Reading the interface between a nanobody and a DNA methylase

The surface that this nanobody covers on its target, a DNA methylase, is mostly helical and mixes hydrophobic side chains with polar and acidic ones. All structures and binding outcomes described here are computed by a model, and none is measured.

Target sequence: MTGRVLDLFSCAGGAAMGYHYAGFAVDGCDIAERPRYPFAYHRGDALEYLAHLITTGAIERYSLVHASPPCQAGCALTVGTNASQGWGGIHTDLVAATRTLLDATGLPYVIEQPNGRARIRKDLSLCGEMFGLGVLRHRNFELGRWATAQPPHPRHRGYVRGHRHGVRRDGPYVAAYGNGGGKATVPEMQHAMGITWTDVREELTEAIPPAYTRFIGNAFLTARQEVFA

Starting nanobody: EVQLVESGGGLVQPGGSLRLSCAASGFLLKVLSMSWVRQAPGKGLEWIGTIGLLGNTKYNPSLKSLVTISRDNSKNTLYLQMNSLRAEDTATYYCAASFGIIPSSDLDGLDYWGQGTTVTVSS

A model of the two together, with the target as the first chain:
Amino acid sequence: MTGRVLDLFSCAGGAAMGYHYAGFAVDGCDIAERPRYPFAYHRGDALEYLAHLITTGAIERYSLVHASPPCQAGCALTVGTNASQGWGGIHTDLVAATRTLLDATGLPYVIEQPNGRARIRKDLSLCGEMFGLGVLRHRNFELGRWATAQPPHPRHRGYVRGHRHGVRRDGPYVAAYGNGGGKATVPEMQHAMGITWTDVREELTEAIPPAYTRFIGNAFLTARQEVFA
Amino acid sequence: EVQLVESGGGLVQPGGSLRLSCAASGFLLKVLSMSWVRQAPGKGLEWIGTIGLLGNTKYNPSLKSLVTISRDNSKNTLYLQMNSLRAEDTATYYCAASFGIIPSSDLDGLDYWGQGTTVTVSS
Repeated sequence: MTGRVLDLFSCAGGAAMGYHYAGFAVDGCDIAERPRYPFAYHRGDALEYLAHLITTGAIERYSLVHASPPCQAGCALTVGTNASQGWGGIHTDLVAATRTLLDATGLPYVIEQPNGRARIRKDLSLCGEMFGLGVLRHRNFELGRWATAQPPHPRHRGYVRGHRHGVRRDGPYVAAYGNGGGKATVPEMQHAMGITWTDVREELTEAIPPAYTRFIGNAFLTARQEVFA
Repeated sequence: EVQLVESGGGLVQPGGSLRLSCAASGFLLKVLSMSWVRQAPGKGLEWIGTIGLLGNTKYNPSLKSLVTISRDNSKNTLYLQMNSLRAEDTATYYCAASFGIIPSSDLDGLDYWGQGTTVTVSS
């Protein structure tokens, strides 16, 4: 009834755990070795893996595909690195390539991106305040072959904790990112994000809270029921 | 089962044109990078060009003005248009596919190959 989710560009598995809480089985894929990933895991290029699953028909075991491709790899690196290495005429828009393959699956999908320059539809926007979390962590989601209503975005309750320009600030949100002074401790980030299976700072700073994909998973189950009811 | 079947080869006069087809079955052509490669008699393999997942193309610079690669996803078919053919274009022409999303001249990265179609350019 619930189904199985494919979690592409999975990182530490924050998205995966949220789908698990919504009752899905989850398989993950990422280019990096992820020994702390909490579910079945394939190490490899996520898009090559997806193309392989489509070609072999193994993709049919999944009910929903979640992908969090990095910002187009060329954006930051292309300005400096492409000029020095001669890559400037060839670039891969990983978001566009991800969408092309996801469309080819014929399955419902989710493309996740942080706020910024990423070129996705903003079918859903979530932040930690919507779930009472100790982090803000804004994220946008494009939904393919399904839809859900946007929940209200409440006002923020105060400051992100830390030091700004030498001034200590208190507040209800931890700084769960890699910038500047006032970074939260690893245990503070784990608690605020709801991610306890990794203590690696970079994995925590790049993850999304499981609360987001628990919401998305439940919304998908509701939307699927309405189509077939 | 994945299959690639080339067709459209044959005898053509110098200066002529020819369009080769590669029919794909057992997979959707649009989810892979697709390449054309040729082998002249007694010679090694020569990469002609590749069309990537997003429709972007990359060609062998020595052939770029003479060839065009296209695909028709509704027919699951890859095409190679060749113009101004010369005797040195006599070869067996293969289509091939790769899971890589970036067009590449790397022949070792081609995961599936057709059996080839022969083109002879002769007076």

Numbering is sequential along each chain and follows no antibody scheme. Initially, the binder's Val31 in CDR1 rests against target Ile54 and Leu101. In CDR2, Leu53 and Leu54 together cover target Ala96, Ala97, Thr100 and Leu101, while Phe99 in CDR3 meets target Glu48, Ala51 and His52. Each candidate is compared with the parent sequence, meaning the best design so far.

What does V31W do by putting a much larger side chain in CDR1?

Prediction: Computed binding goes down sharply. Valine fits against target Ile54 and Leu101, whereas with tryptophan the binder cannot be placed reliably. Both residues are hydrophobic, so the likely problem is size.

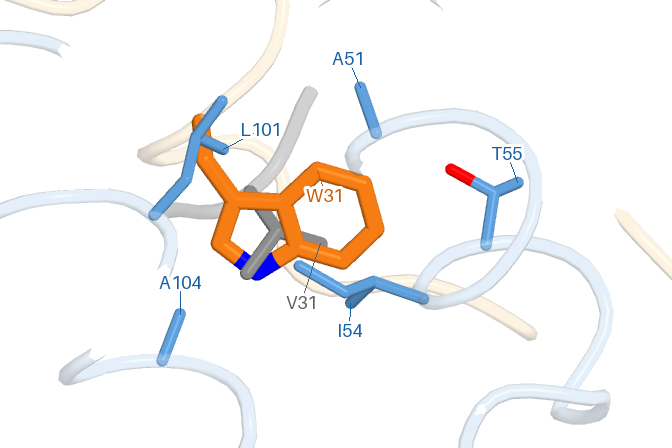
V31W is shown with the old side chain gray, the new one orange, and target residues including Ile54 and Leu101 blue. Each close-up shows one of several predicted models, with close polar atoms joined by dashes; the description keeps to bonds found in a majority of the models.

How does V31M fare alongside the CDR3 mutations G100E, I102S and Y112L?

Prediction: The modelled interaction gets far weaker. The parent's Val31 contacts target Ile54 and Leu101, its Ile102 meets target Thr92, and its Gly100 and Tyr112 graze target Glu48 and Thr55, respectively. The candidate has no dependable binding position. A glutamate near Glu48 could be repelled, but no single mutation can be blamed.

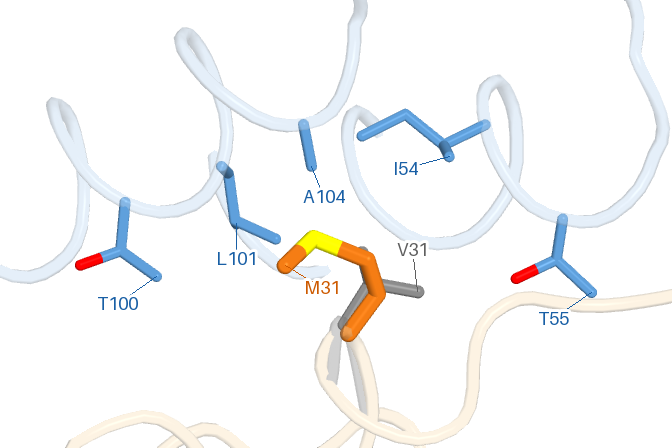
V31M is overlaid on the earlier design's pose, near target Ile54, Thr55 and Leu101.

What happens when I101Y brings a ring and a hydroxyl into CDR3?

Prediction: The mutation is computed to be favorable and joins the parent sequence. Isoleucine contacts target Leu47 and Thr92. Tyrosine keeps both, reaches target Asp45, Glu48 and Leu94, and forms a hydrogen bond with Asp45. Its polar-tipped ring appears to suit a patch where leucines border acidic residues. Binder Phe99 also gains contact with target Thr55.

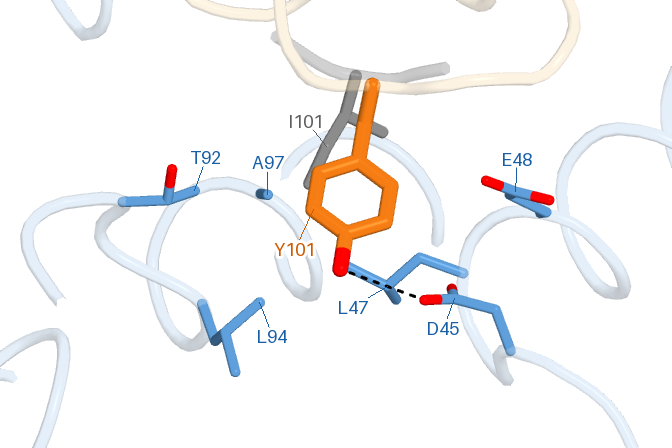
I101Y is shown among target Asp45, Leu47, Glu48, Thr92 and Leu94.

What if Y101F keeps that ring and removes the hydroxyl?

Prediction: Predicted binding is much weaker. Phenylalanine cannot make the hydrogen bond to target Asp45, and no convincing complex emerges. Since only the hydroxyl differs, that group probably helps anchor the loop.

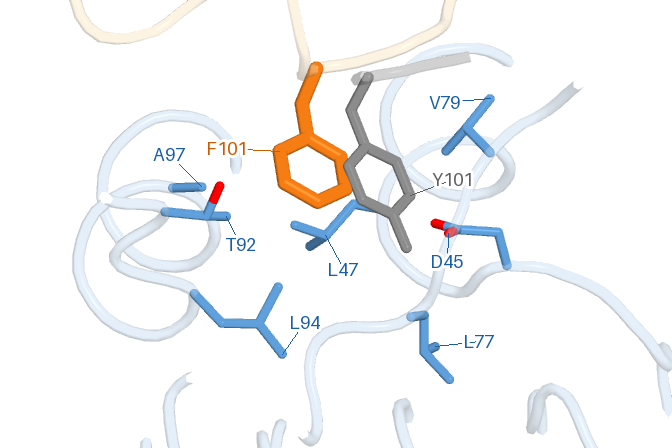
Y101F is shown with target Asp45, Leu47, Thr92 and Leu94.

How does CDR2 respond to the negative charge of L54D?

Prediction: The calculation strongly disfavors it. The parent's leucine lies against target Ala96, but with aspartate the binder's placement becomes uncertain. Alanine's methyl group offers a carboxylate no compensation for shedding water, which may explain the result.

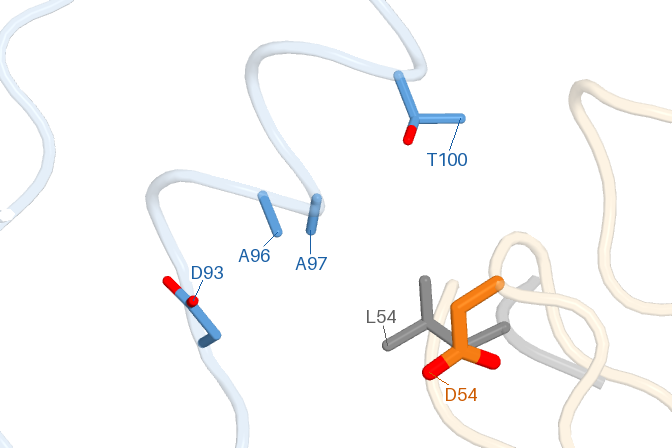
L54D is shown beside target Asp93, Ala96, Ala97 and Thr100.

Does N56Y, an aromatic substitution further along CDR2, make a difference?

Prediction: Computed binding stays about the same, and the parent keeps asparagine. Neither side chain makes steady contact with the target in this comparison, so the ring seems to find no partner.

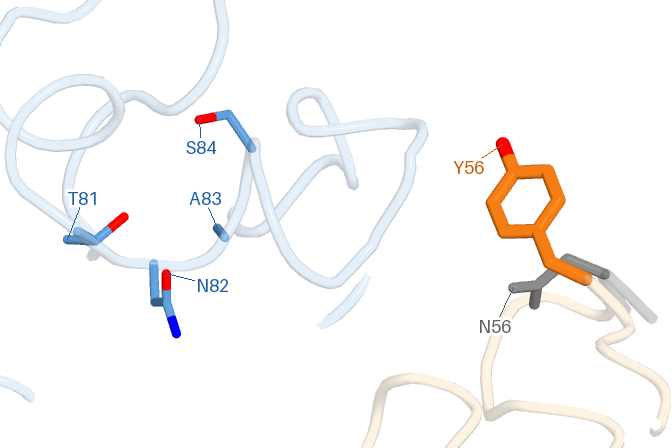
N56Y is shown with target Thr81, Asn82, Ala83 and Ser84.

What follows when Y101M puts a flexible side chain in CDR3?

Prediction: The modelled interaction gets much weaker. Tyrosine spans target Leu47 and Leu94 while bonding to Asp45, whereas methionine leaves the binder without a trustworthy orientation. Isoleucine, phenylalanine and methionine all trail tyrosine, suggesting that hydrophobic contact meets only part of this site's needs.

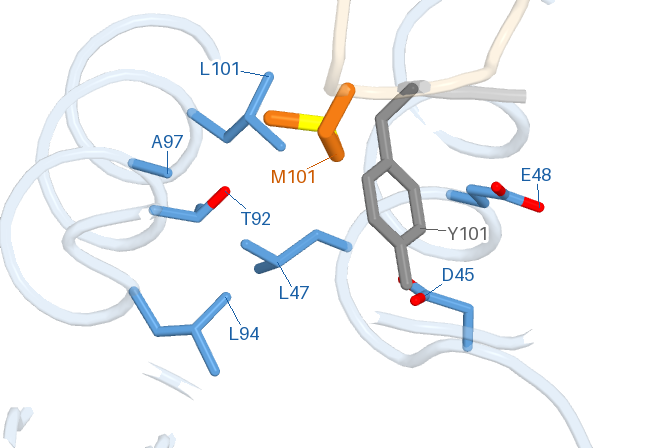
Y101M is shown among target Asp45, Leu47, Glu48 and Leu94.

What about G100R, at the neighboring CDR3 position?

Prediction: Computed binding goes up, and Arg100 enters the parent sequence. Like the glycine before it, arginine only brushes target Glu48. Attraction between opposite charges is plausible, as is a less flexible loop, but the contacts alone do not explain the gain.

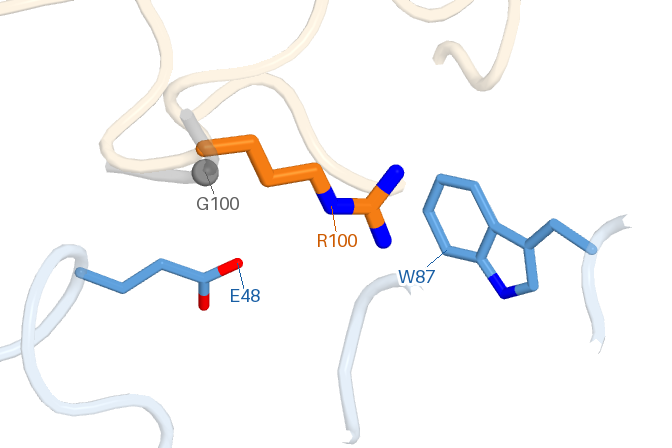
G100R is shown with target Glu48 and Trp87.

How does L32T, a smaller and more polar residue in CDR1, compare?

Prediction: Predicted binding is weaker, so leucine stays. It lightly touches target Ala51 and Thr55, while threonine makes no lasting contact. Those light contacts may matter, or leucine may support the shape of the loop.

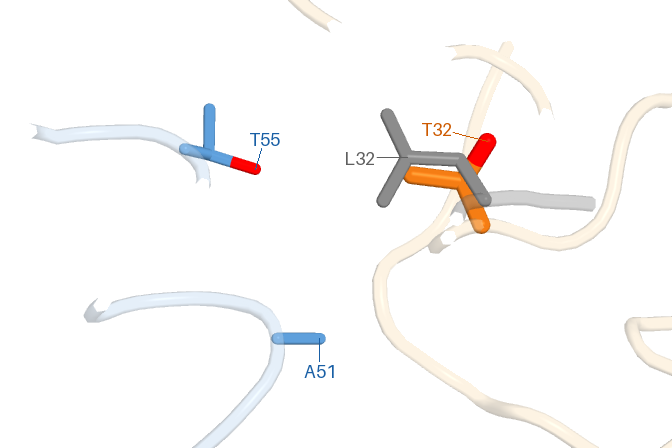
L32T is shown beside target Ala51 and Thr55.

What is the effect of removing a CDR3 charge with D111A?

Prediction: The modelled interaction is essentially unchanged, and the parent sequence stands. Neither aspartate nor alanine engages the target consistently.

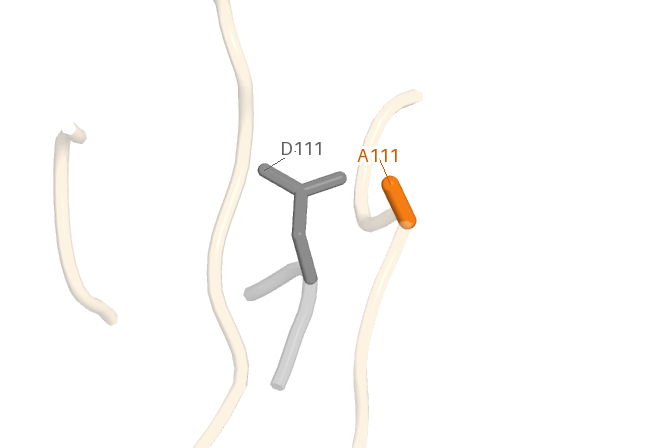
D111A is shown with no target residue close enough to draw.

And what is the effect of adding a CDR2 charge with G55D?

Prediction: The mutation is computed to be roughly neutral, and the parent keeps glycine. The position has no stable target contact before or after, which may be why aspartate is tolerated here, unlike at binder position 54.

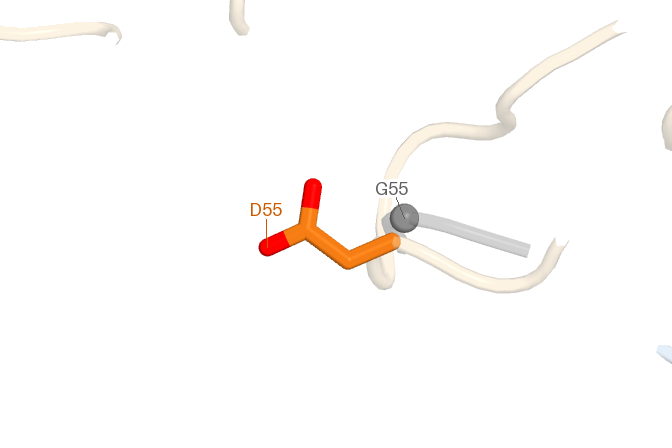
G55D is shown without target residues, as none lies close enough.

What happens when G55D and N56I in CDR2 are combined with L110M and D111A in CDR3?

Prediction: The combination is favored by the calculation, and all four mutations pass into the parent sequence. Binder Asn56 grazes target Ile90 in the parent, but none of the new residues holds a steady target contact, so the interface offers no clear explanation. G55D and D111A are each neutral alone, while N56I and L110M are not tested separately, so the credit belongs to the set.

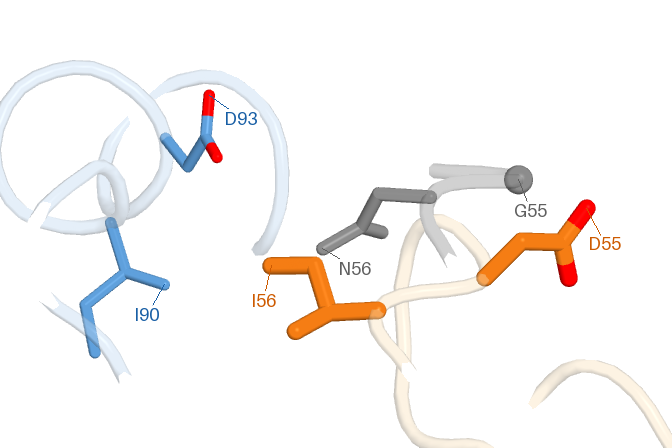
N56I and G55D are shown with target Ile90 and Asp93.

Back in CDR1, what does one extra carbon do in V31I?

Prediction: Computed binding holds about level, and valine is retained. Isoleucine meets the same target residues, Ile54 and Leu101. The site apparently accepts a slightly larger branched side chain without rewarding it.

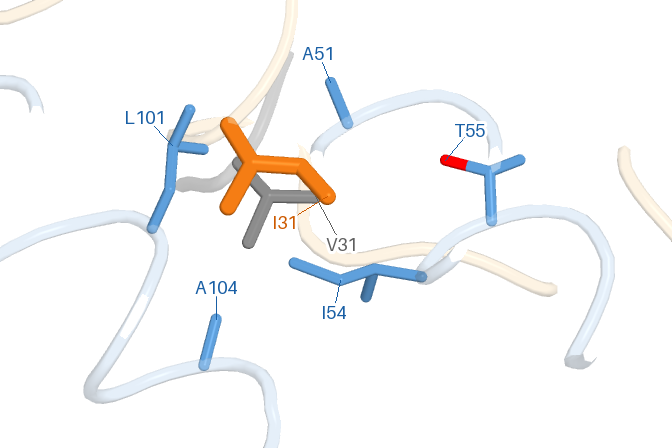
V31I is shown near target Ala51, Ile54, Thr55 and Leu101.

How does a positive charge fare in CDR2 with L54R?

Prediction: It is computed to be highly unfavorable. Leucine covers target Ala96 and Ala97 in this parent, while arginine keeps only Ala96. With both aspartate and arginine disfavored, the position probably needs a nonpolar side chain.

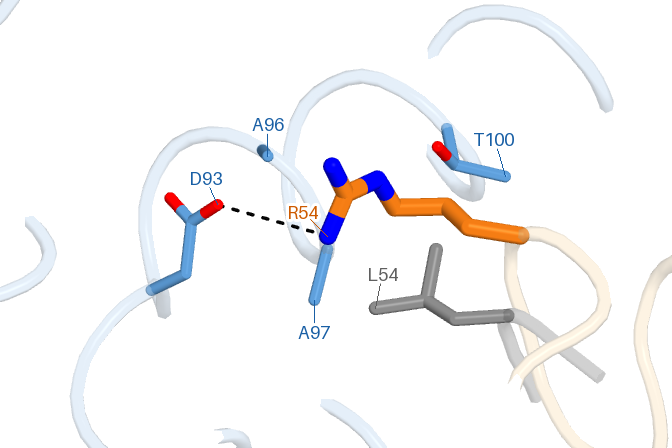
L54R is shown beside target Asp93, Ala96, Ala97 and Thr100.

The best design overall carries G55D, N56I, G100R, I101Y, L110M and D111A. Its predicted binding is far stronger than that of the starting nanobody, although confidence in the modelled interface is moderate.

Final nanobody: EVQLVESGGGLVQPGGSLRLSCAASGFLLKVLSMSWVRQAPGKGLEWIGTIGLLDITKYNPSLKSLVTISRDNSKNTLYLQMNSLRAEDTATYYCAASFRYIPSSDLDGMAYWGQGTTVTVSS

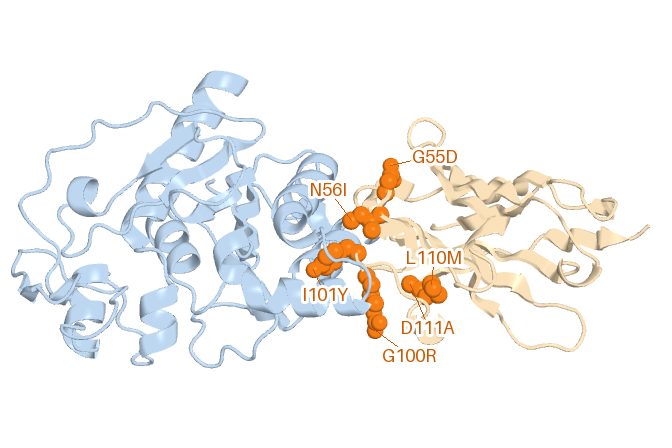
The whole final complex is shown with the target pale blue, the binder pale orange, and side chains that differ from the start as orange spheres.

Against this target, the predictions favor tyrosine at binder position 101, set against target Asp45, Leu47 and Leu94. Its hydroxyl appears important, though the hydrogen bond to Asp45 is not evident in the final model. They also favor arginine over glycine at binder position 100, which in that model rests against target Glu48.

On the helices, the calculation prefers compact, branched valine or isoleucine at binder position 31, facing target Ile54 and Leu101, and leucine at binder positions 32 and 54. The binder's Phe27, Leu53, Phe99, Pro103 and Tyr112 complete the interface, though none is tested individually. The predictions argue against tryptophan's bulk at binder position 31, threonine at 32, a charge of either sign at 54, and a purely hydrophobic replacement for Tyr101.